Engineer: The target is the core-binding domain of the tyrosine recombinase XerD from Chlorobaculum tepidum: EPWRKTLETFLNYLTLERNFSGNTRASYLNDLGRYLAWLHECGVKPEEAAPGDIRKFIQELHEIGLEASSIARNISAIRSFHKFLL

The starting binder is a nanobody, numbered sequentially rather than by an antibody scheme: EVQLVESGGGLVQPGGSLRLSCAASGFTFIQYAMSWVRQAPGKGLEWIGRIWGSLPPKYNPSLKSLVTISRDNSKNTLYLQMNSLRAEDTATYYCARAPPYFTGTSIDDLDYWGQGTTVTVSS

The predicted pose of the binder on its target:
């Protein structure tokens, strides 16, 4: 999908520049992969995502039954990814 | 170990209906996109549709009027409802799972497949 290369670049940045572990990389891949796929299915480009789009995604995570700690981890990953995009 | 087991296939008359089931185990069912794919005798794989999260199911446009995909997360079961069946719908029907960051819209991305269940529509 169009977002995959950007995500790989971000994860490689975290691995190489910030010395992230393989387990942390895998967790970010799963969390951000779901987020970016969600945006794509909703017709939202990652660089154009608004706070409302992110809130809708967080609501989706609640709806499918993710635990609060998993949702918090998703929020952190999403913030880090968007900071990287800037 | 990931397992997907289809059931509900069999012989049906043209114009009939059939509901297929796919029992899933070995993974957290609600977190994965699930797809149906079929293969008619002597033909290639044909993607039918997928269900992912709370989003509406997405279908192959050529099959959209004939099928409905649903799932029951409490039973870890995926369903395919087929209506107004025709002889050309004779095929082996597979359920398949996409990896966590895939949405199940491409056959090449599906990582685990069931053994399939055969539907025969005879005149």
């Amino acid at each position: 999908e169009p977002w995959r290369k950007t995500l790989e670049t971000f994860l490689n940045y975290l691995t190489l520049e910030r010395n992230f572990s393989g387990n942390t990389r895998a967790s970010y891949l799963n969390d951000l992969g779901r987020y970016l796929a969600w945006l794509h299915e909703c017709g939202v480009k990652p660089e154009e995502a608004a706070p409302g789009d992110i809130r809708k995604f967080i609501q989706e995570l609640h709806e499918i039954g993710l635990e609060a700690s998993s949702i918090a981890r998703n929020i952190s990953a999403i913030r880090s990814f968007h900071k990287f995009l800037l | 170990e990931v397992q997907l087991v289809e059931s509900g296939g069999g012989l049906v008359q043209p114009g009939g209906s059939l509901r297929l089931s796919c029992a899933a185990s070995g993974f957290t069912f609600i977190q994965y996109a699930m797809s149906w794919v079929r293969q008619a005798p002597g033909k290639g794989l044909e993607w039918i549709g997928r269900i992912w999260g709370s989003l509406p199911p997405k279908y192959n446009p050529s099959l959209k009027s004939l099928v409905t995909i649903s799932r029951d997360n409490s039973k870890n079961t995926l369903y395919l409802q087929m209506n107004s069946l025709r002889a050309e719908d004779t095929a082996t029907y597979y359920c398949a799972r996409a990896p966590p960051y895939f949405t199940g819209t491409s056959i090449d991305d599906l990582d685990y497949w069931g053994q399939g269940t055969t539907v025969t529509v005879s005149s």

How does it sit?

Analyst: All structures and outcomes here are computed predictions, untested by experiment. In CDR1, Ile30 and Gln31 meet target Ile64, Leu66 and Arg34. In CDR2, Trp52 and Leu55 lie against target Trp38, Arg50 and Lys58 form salt bridges with target Glu41, and Ser54 hydrogen-bonds to target Glu60. CDR3 covers the helix around target Asn30 and Gly33 and reaches Arg4.

Engineer: Binder Ile30 rests on target Ile64. Which way does I30R move binding?

Analyst: Neither way in the prediction, so the start remains the incumbent. Arginine keeps that contact and hydrogen-bonds to the backbone of target Glu63, apparently to little effect.

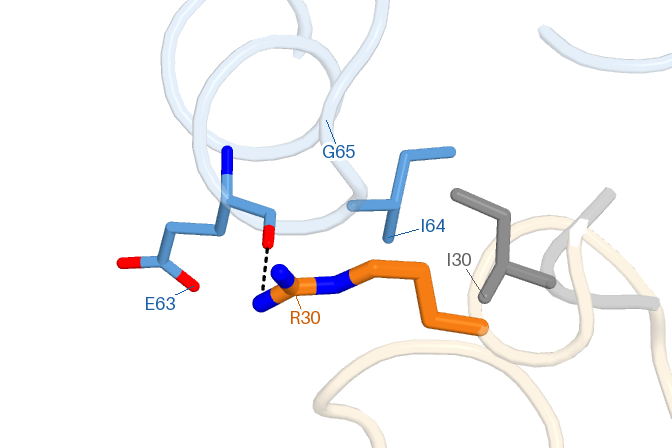
I30R near target Glu63, Ile64 and Gly65, with the old side chain gray, the new one orange and target residues blue. Here and below, any dashes link polar atoms that lie close in one sampled model; the text goes by what most predictions agree on, which may be fewer bonds.

Engineer: How would I30R/F102S/D109E fare? Binder Phe102 touches target Arg4, while Asp109 has no steady partner.

Analyst: Likely better, and it becomes the incumbent. Arg30 bonds as before, Ser102 lets go, and Glu109 forms a salt bridge with target Arg4. Since I30R alone changes little, the CDR3 swaps probably matter, though their effects cannot be separated.

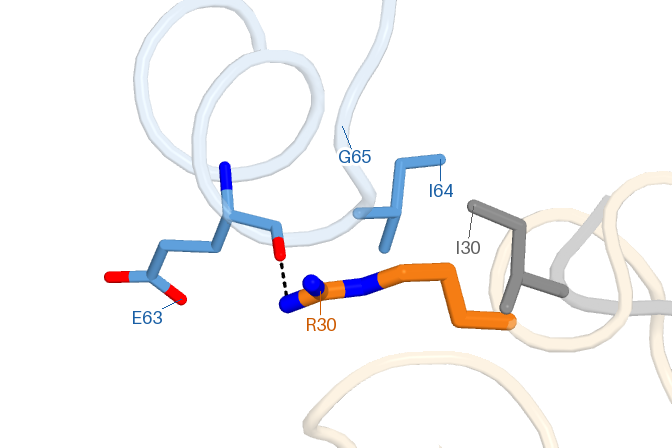
I30R beside target Glu63, Ile64 and Gly65.

Engineer: Is Q31V/W52M/Y101E a worse binder? Gln31 hydrogen-bonds to target Arg34 and Gly65, Trp52 covers target Ala37, Trp38 and Glu41, and Tyr101 touches target Gly33.

Analyst: Yes, it is predicted to bind far worse. Met52 and Glu101 keep those neighbors, but Val31 loses both hydrogen bonds, and the salt bridges from binder Lys58 and Glu109 disappear. Those losses, or the removal of two aromatic rings, may be responsible.

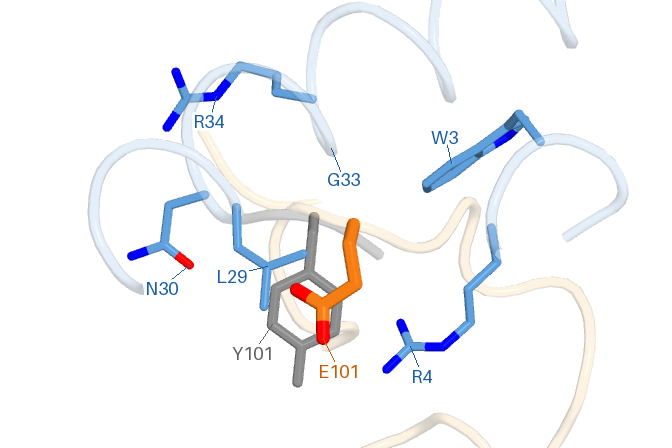
Y101E with target Trp3, Gly33 and nearby residues.

Engineer: Does S54T/T103G make it stick better? Ser54 bonds to target Glu60, and Thr103 grazes target Ala37 and Glu41.

Analyst: Yes, predicted binding improves, and both swaps carry forward. Thr54 keeps the hydrogen bonds and adds packing against target Glu60 and Glu63, while Gly103 only brushes target Ala37. Threonine's extra methyl may fill space, or glycine may relax the loop.

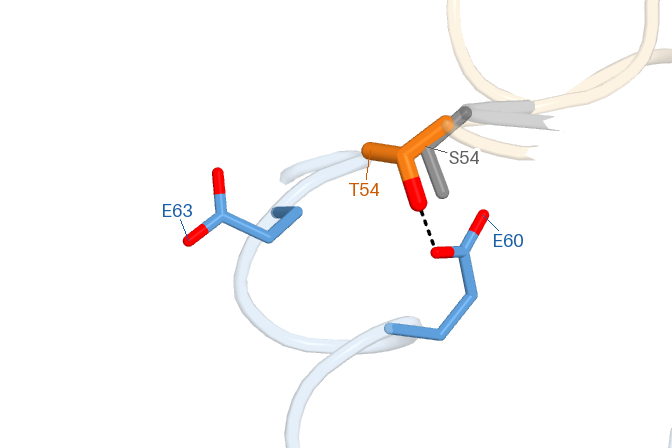
S54T beside target Glu60 and Glu63.

Engineer: What does R50K/Y101V do to binding? Arg50 pairs with target Glu41, and Tyr101 lies on target Leu29 and Gly33.

Analyst: It greatly weakens modelled binding. Lys50 keeps the salt bridge and Val101 touches target Asn30 and Gly33, but binder Pro100 loses its contact. These modest shifts do not explain so large a drop.

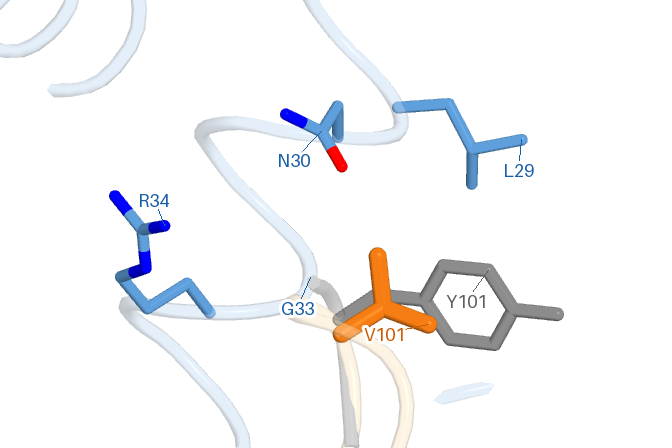
Y101V among target Leu29, Asn30, Gly33 and Arg34.

Engineer: What does T54S/P100F do to affinity? Thr54 meets target Glu60 and Glu63, and Pro100 touches target Asn30.

Analyst: Predicted affinity holds steady, so the incumbent stays. Phe100 adds contact with target Arg34 and Leu66, while Ser54 hydrogen-bonds but loses threonine's packing. A gain and a loss may cancel.

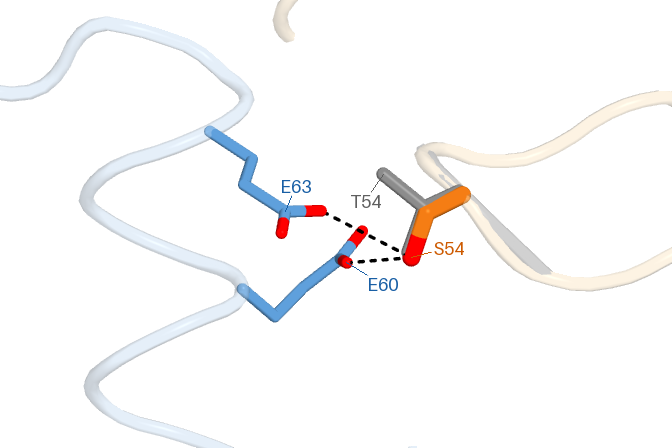
T54S beside target Glu60 and Glu63.

Engineer: Which way does binding go with R30N/G53N? Arg30 bonds to the backbone of target Glu63 and Ile64, and Gly53 skims target Glu60 and Ile64.

Analyst: Sharply downward in the prediction. Both new asparagines touch target Ile64, but binder Thr54 loses its packing and its backbone hydrogen bond. A side chain at 53 may displace that turn, although shortening residue 30 could also hurt.

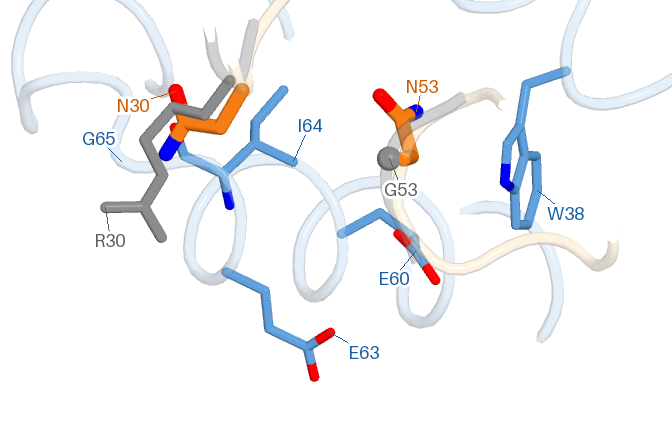
R30N/G53N with target Trp38, Glu60, Glu63, Ile64 and Gly65.

Engineer: Binder Asp108 has no lasting target contact. How would D108S fare?

Analyst: Likely on par with the incumbent, which stays. Serine finds no partner either, probably explaining the indifference.

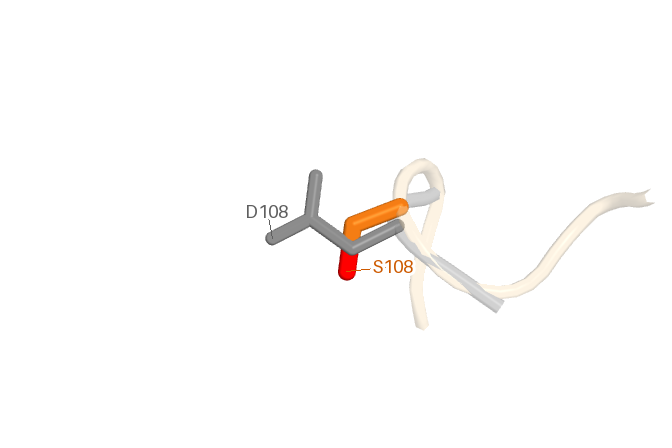
D108S, with no target residue close enough to draw.

Engineer: Is Q31Y/Y101E worse? Gln31 rests on target Ile64 and Leu66, and Tyr101 on target Leu29 and Gly33.

Analyst: Yes, computed binding is far worse. Tyr31 adds target Arg34 and Glu101 adds target Asn30, yet binder Arg30 and Thr54 lose some packing. Both variants with Y101E fall heavily, making it a suspect, but neither isolates it.

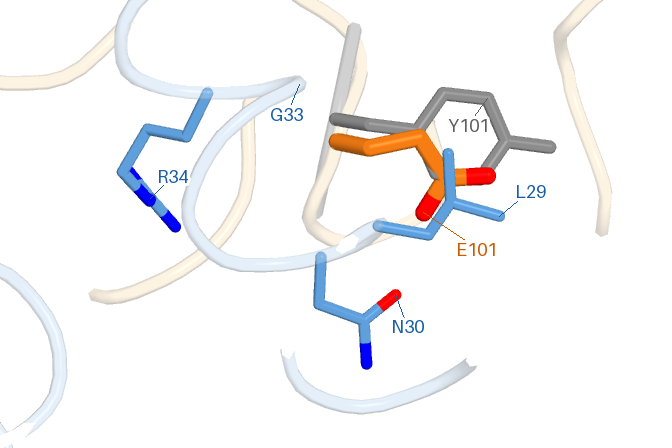
Y101E among target Leu29, Asn30, Gly33 and Arg34.

Engineer: Pro100 touches only target Asn30. Does P100Y make the binder stick better?

Analyst: Yes, predicted binding improves, giving a new incumbent. Tyr100 keeps that contact, lies against target Arg34 and hydrogen-bonds to it through its own backbone. Binder Trp52 now reaches that arginine too. Aromatic rings pack well against arginine, which plausibly explains the gain.

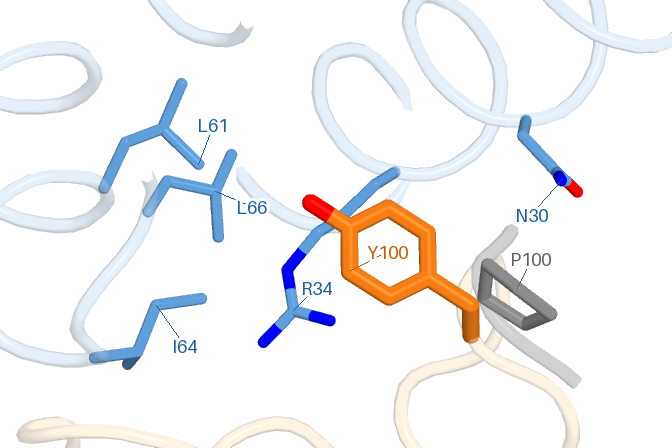
P100Y with target Asn30, Arg34, Leu61, Ile64 and Leu66.

Engineer: What does T54S/Y101D do to binding? Thr54 sits against target Glu60 and Glu63, and Tyr101 now against target Asn30 and Gly33.

Analyst: Nothing notable is predicted, and the incumbent stays. Ser54 loses packing but keeps its hydrogen bonds, and Asp101 touches target Gly33 and Arg34. In this setting, position 101 apparently can do without a ring and even accept a negative charge.

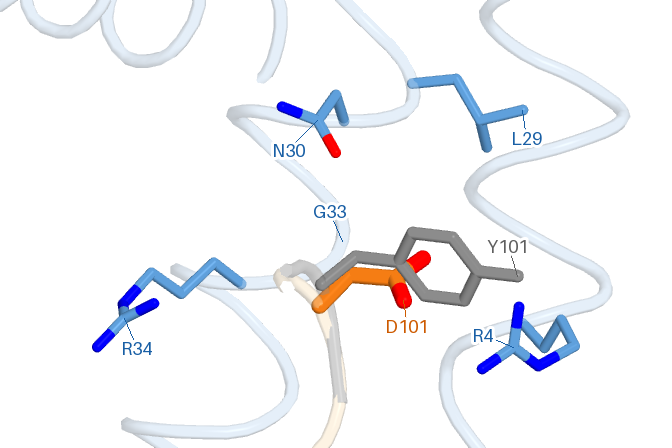
Y101D with target Arg4, Leu29, Asn30, Gly33 and Arg34.

Engineer: What does T54S/Y100P do to affinity? Thr54 has those same partners, and Tyr100 holds target Asn30 and Arg34.

Analyst: It lowers predicted affinity. Ser54 again loses packing, Pro100 keeps only target Asn30, and binder Gln31 and Trp52 also release target Arg34. Since the other variants with T54S hold level, losing tyrosine is the likelier cause.

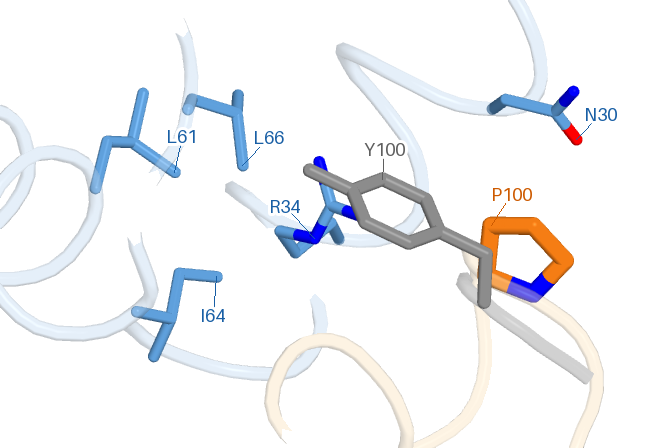
Y100P with target Asn30, Arg34, Leu61, Ile64 and Leu66.

Engineer: Gln31 touches target Ile64 and Leu66, and its backbone bonds to target Arg34. Which way does Q31V move binding?

Analyst: No real change is predicted, so glutamine stays. Val31 loses the packing but retains the backbone bond, suggesting that the side chain contributes little here.

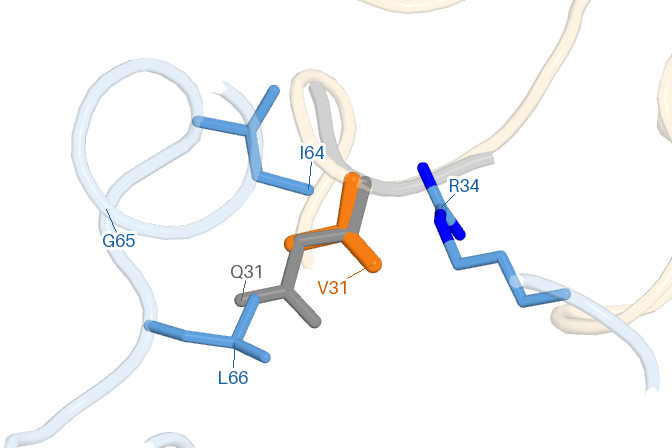
Q31V near target Arg34, Ile64, Gly65 and Leu66.

Engineer: How would K58N/Y101S fare? Lys58 pairs with target Glu41, and Tyr101 covers target Asn30 and Gly33.

Analyst: It is expected to bind slightly worse. Asn58 hardly reaches the glutamate, while Ser101 keeps both contacts and adds target Arg34. The missing salt bridge is a plausible cost, perhaps softened by binder Arg50.

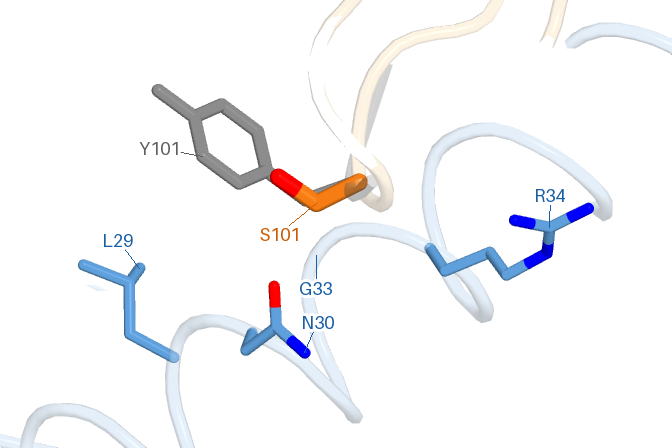
Y101S among target Leu29, Asn30, Gly33 and Arg34.

Engineer: Is G53Y/Y101L worse? Gly53 lightly touches target Glu60 and Ile64, and Tyr101 still covers target Asn30 and Gly33.

Analyst: Yes, predicted binding is far worse. The binder cannot be placed reliably, so there are no contacts to interpret. Crowding at 53 would fit the earlier asparagine variant, but that remains a guess.

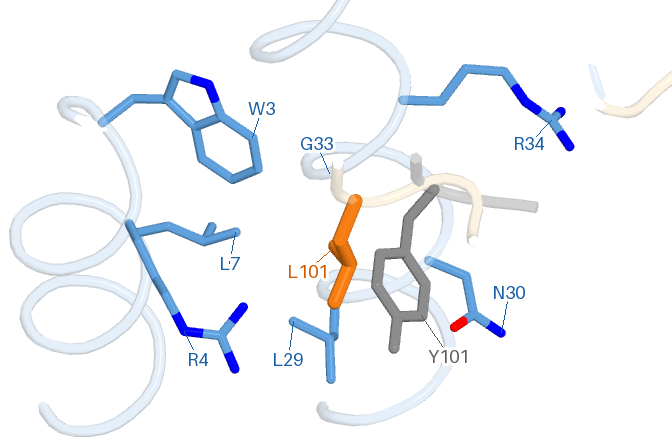
Y101L with target Trp3, Asn30, Gly33 and nearby residues.

Engineer: Does W52L/Y100W/E109K stick better? Trp52 spans target Arg34, Ala37, Trp38 and Glu41, Tyr100 holds target Asn30 and Arg34, and Glu109 now sits near the like-charged target Glu1.

Analyst: No, modelled binding is far worse. Leu52 merely grazes target Glu41, Trp100 stays on target Arg34 but shifts toward Glu60 and Ile64, and Lys109 has no steady partner. Losing the broad face of Trp52 probably hurts, though the other swaps may share the blame.

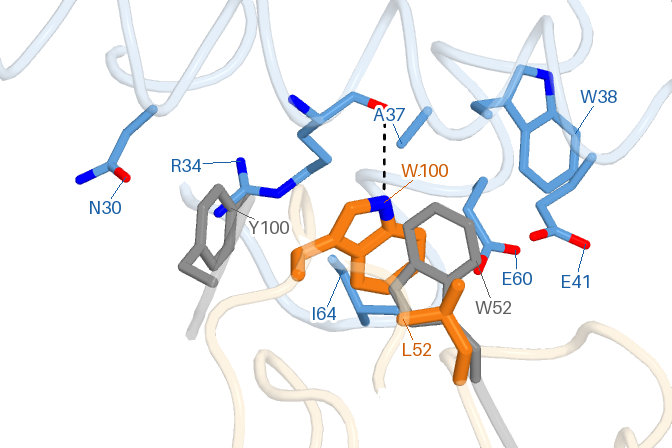
Y100W and W52L with target Arg34, Trp38, Glu41 and surrounding residues.

Engineer: Which design comes out best overall?

Analyst: The one carrying I30R/S54T/P100Y/F102S/T103G/D109E, predicted to bind far better than the start, with a confidently modelled interface: EVQLVESGGGLVQPGGSLRLSCAASGFTFRQYAMSWVRQAPGKGLEWIGRIWGTLPPKYNPSLKSLVTISRDNSKNTLYLQMNSLRAEDTATYYCARAPYYSGGTSIDELDYWGQGTTVTVSS

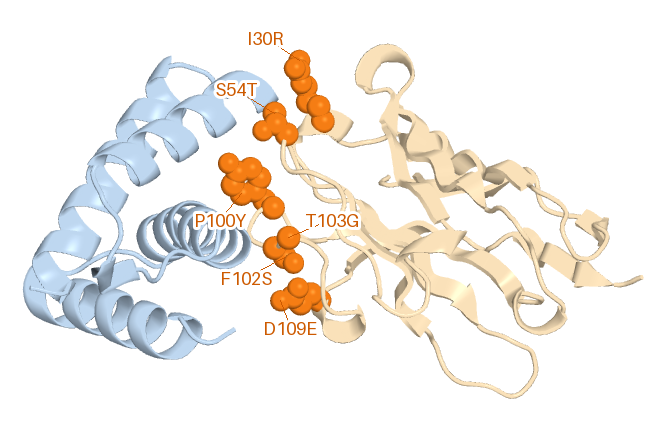
The final complex, with the target pale blue, the binder pale orange and side chains that differ from the start as orange spheres.

Engineer: What does this target want from a binder?

Analyst: The predictions favor aromatic packing around target Arg34. Binder Tyr100 is the only gain isolated by a single swap, and Trp52 extends the contact along the helix to target Glu41. They also favor Arg50 and Lys58 facing that glutamate, a small hydroxyl side chain at 54, probably threonine, against target Glu60, and Arg30 reaching the backbone of target Glu63. Ser102, Gly103 and Glu109 arrive in improved combinations, but their individual value is unknown, and the Glu109 salt bridge does not persist.

Binder positions 31 and 108 tolerate valine and serine respectively. The predictions discourage returning to proline at 100 and, on the evidence of combined swaps only, shrinking Trp52, adding a side chain at Gly53 or replacing Arg50 or Lys58. At 101, tyrosine is the cautious choice: variants with aspartate or serine lose little or nothing, while all those with glutamate, valine or leucine are predicted to bind far worse.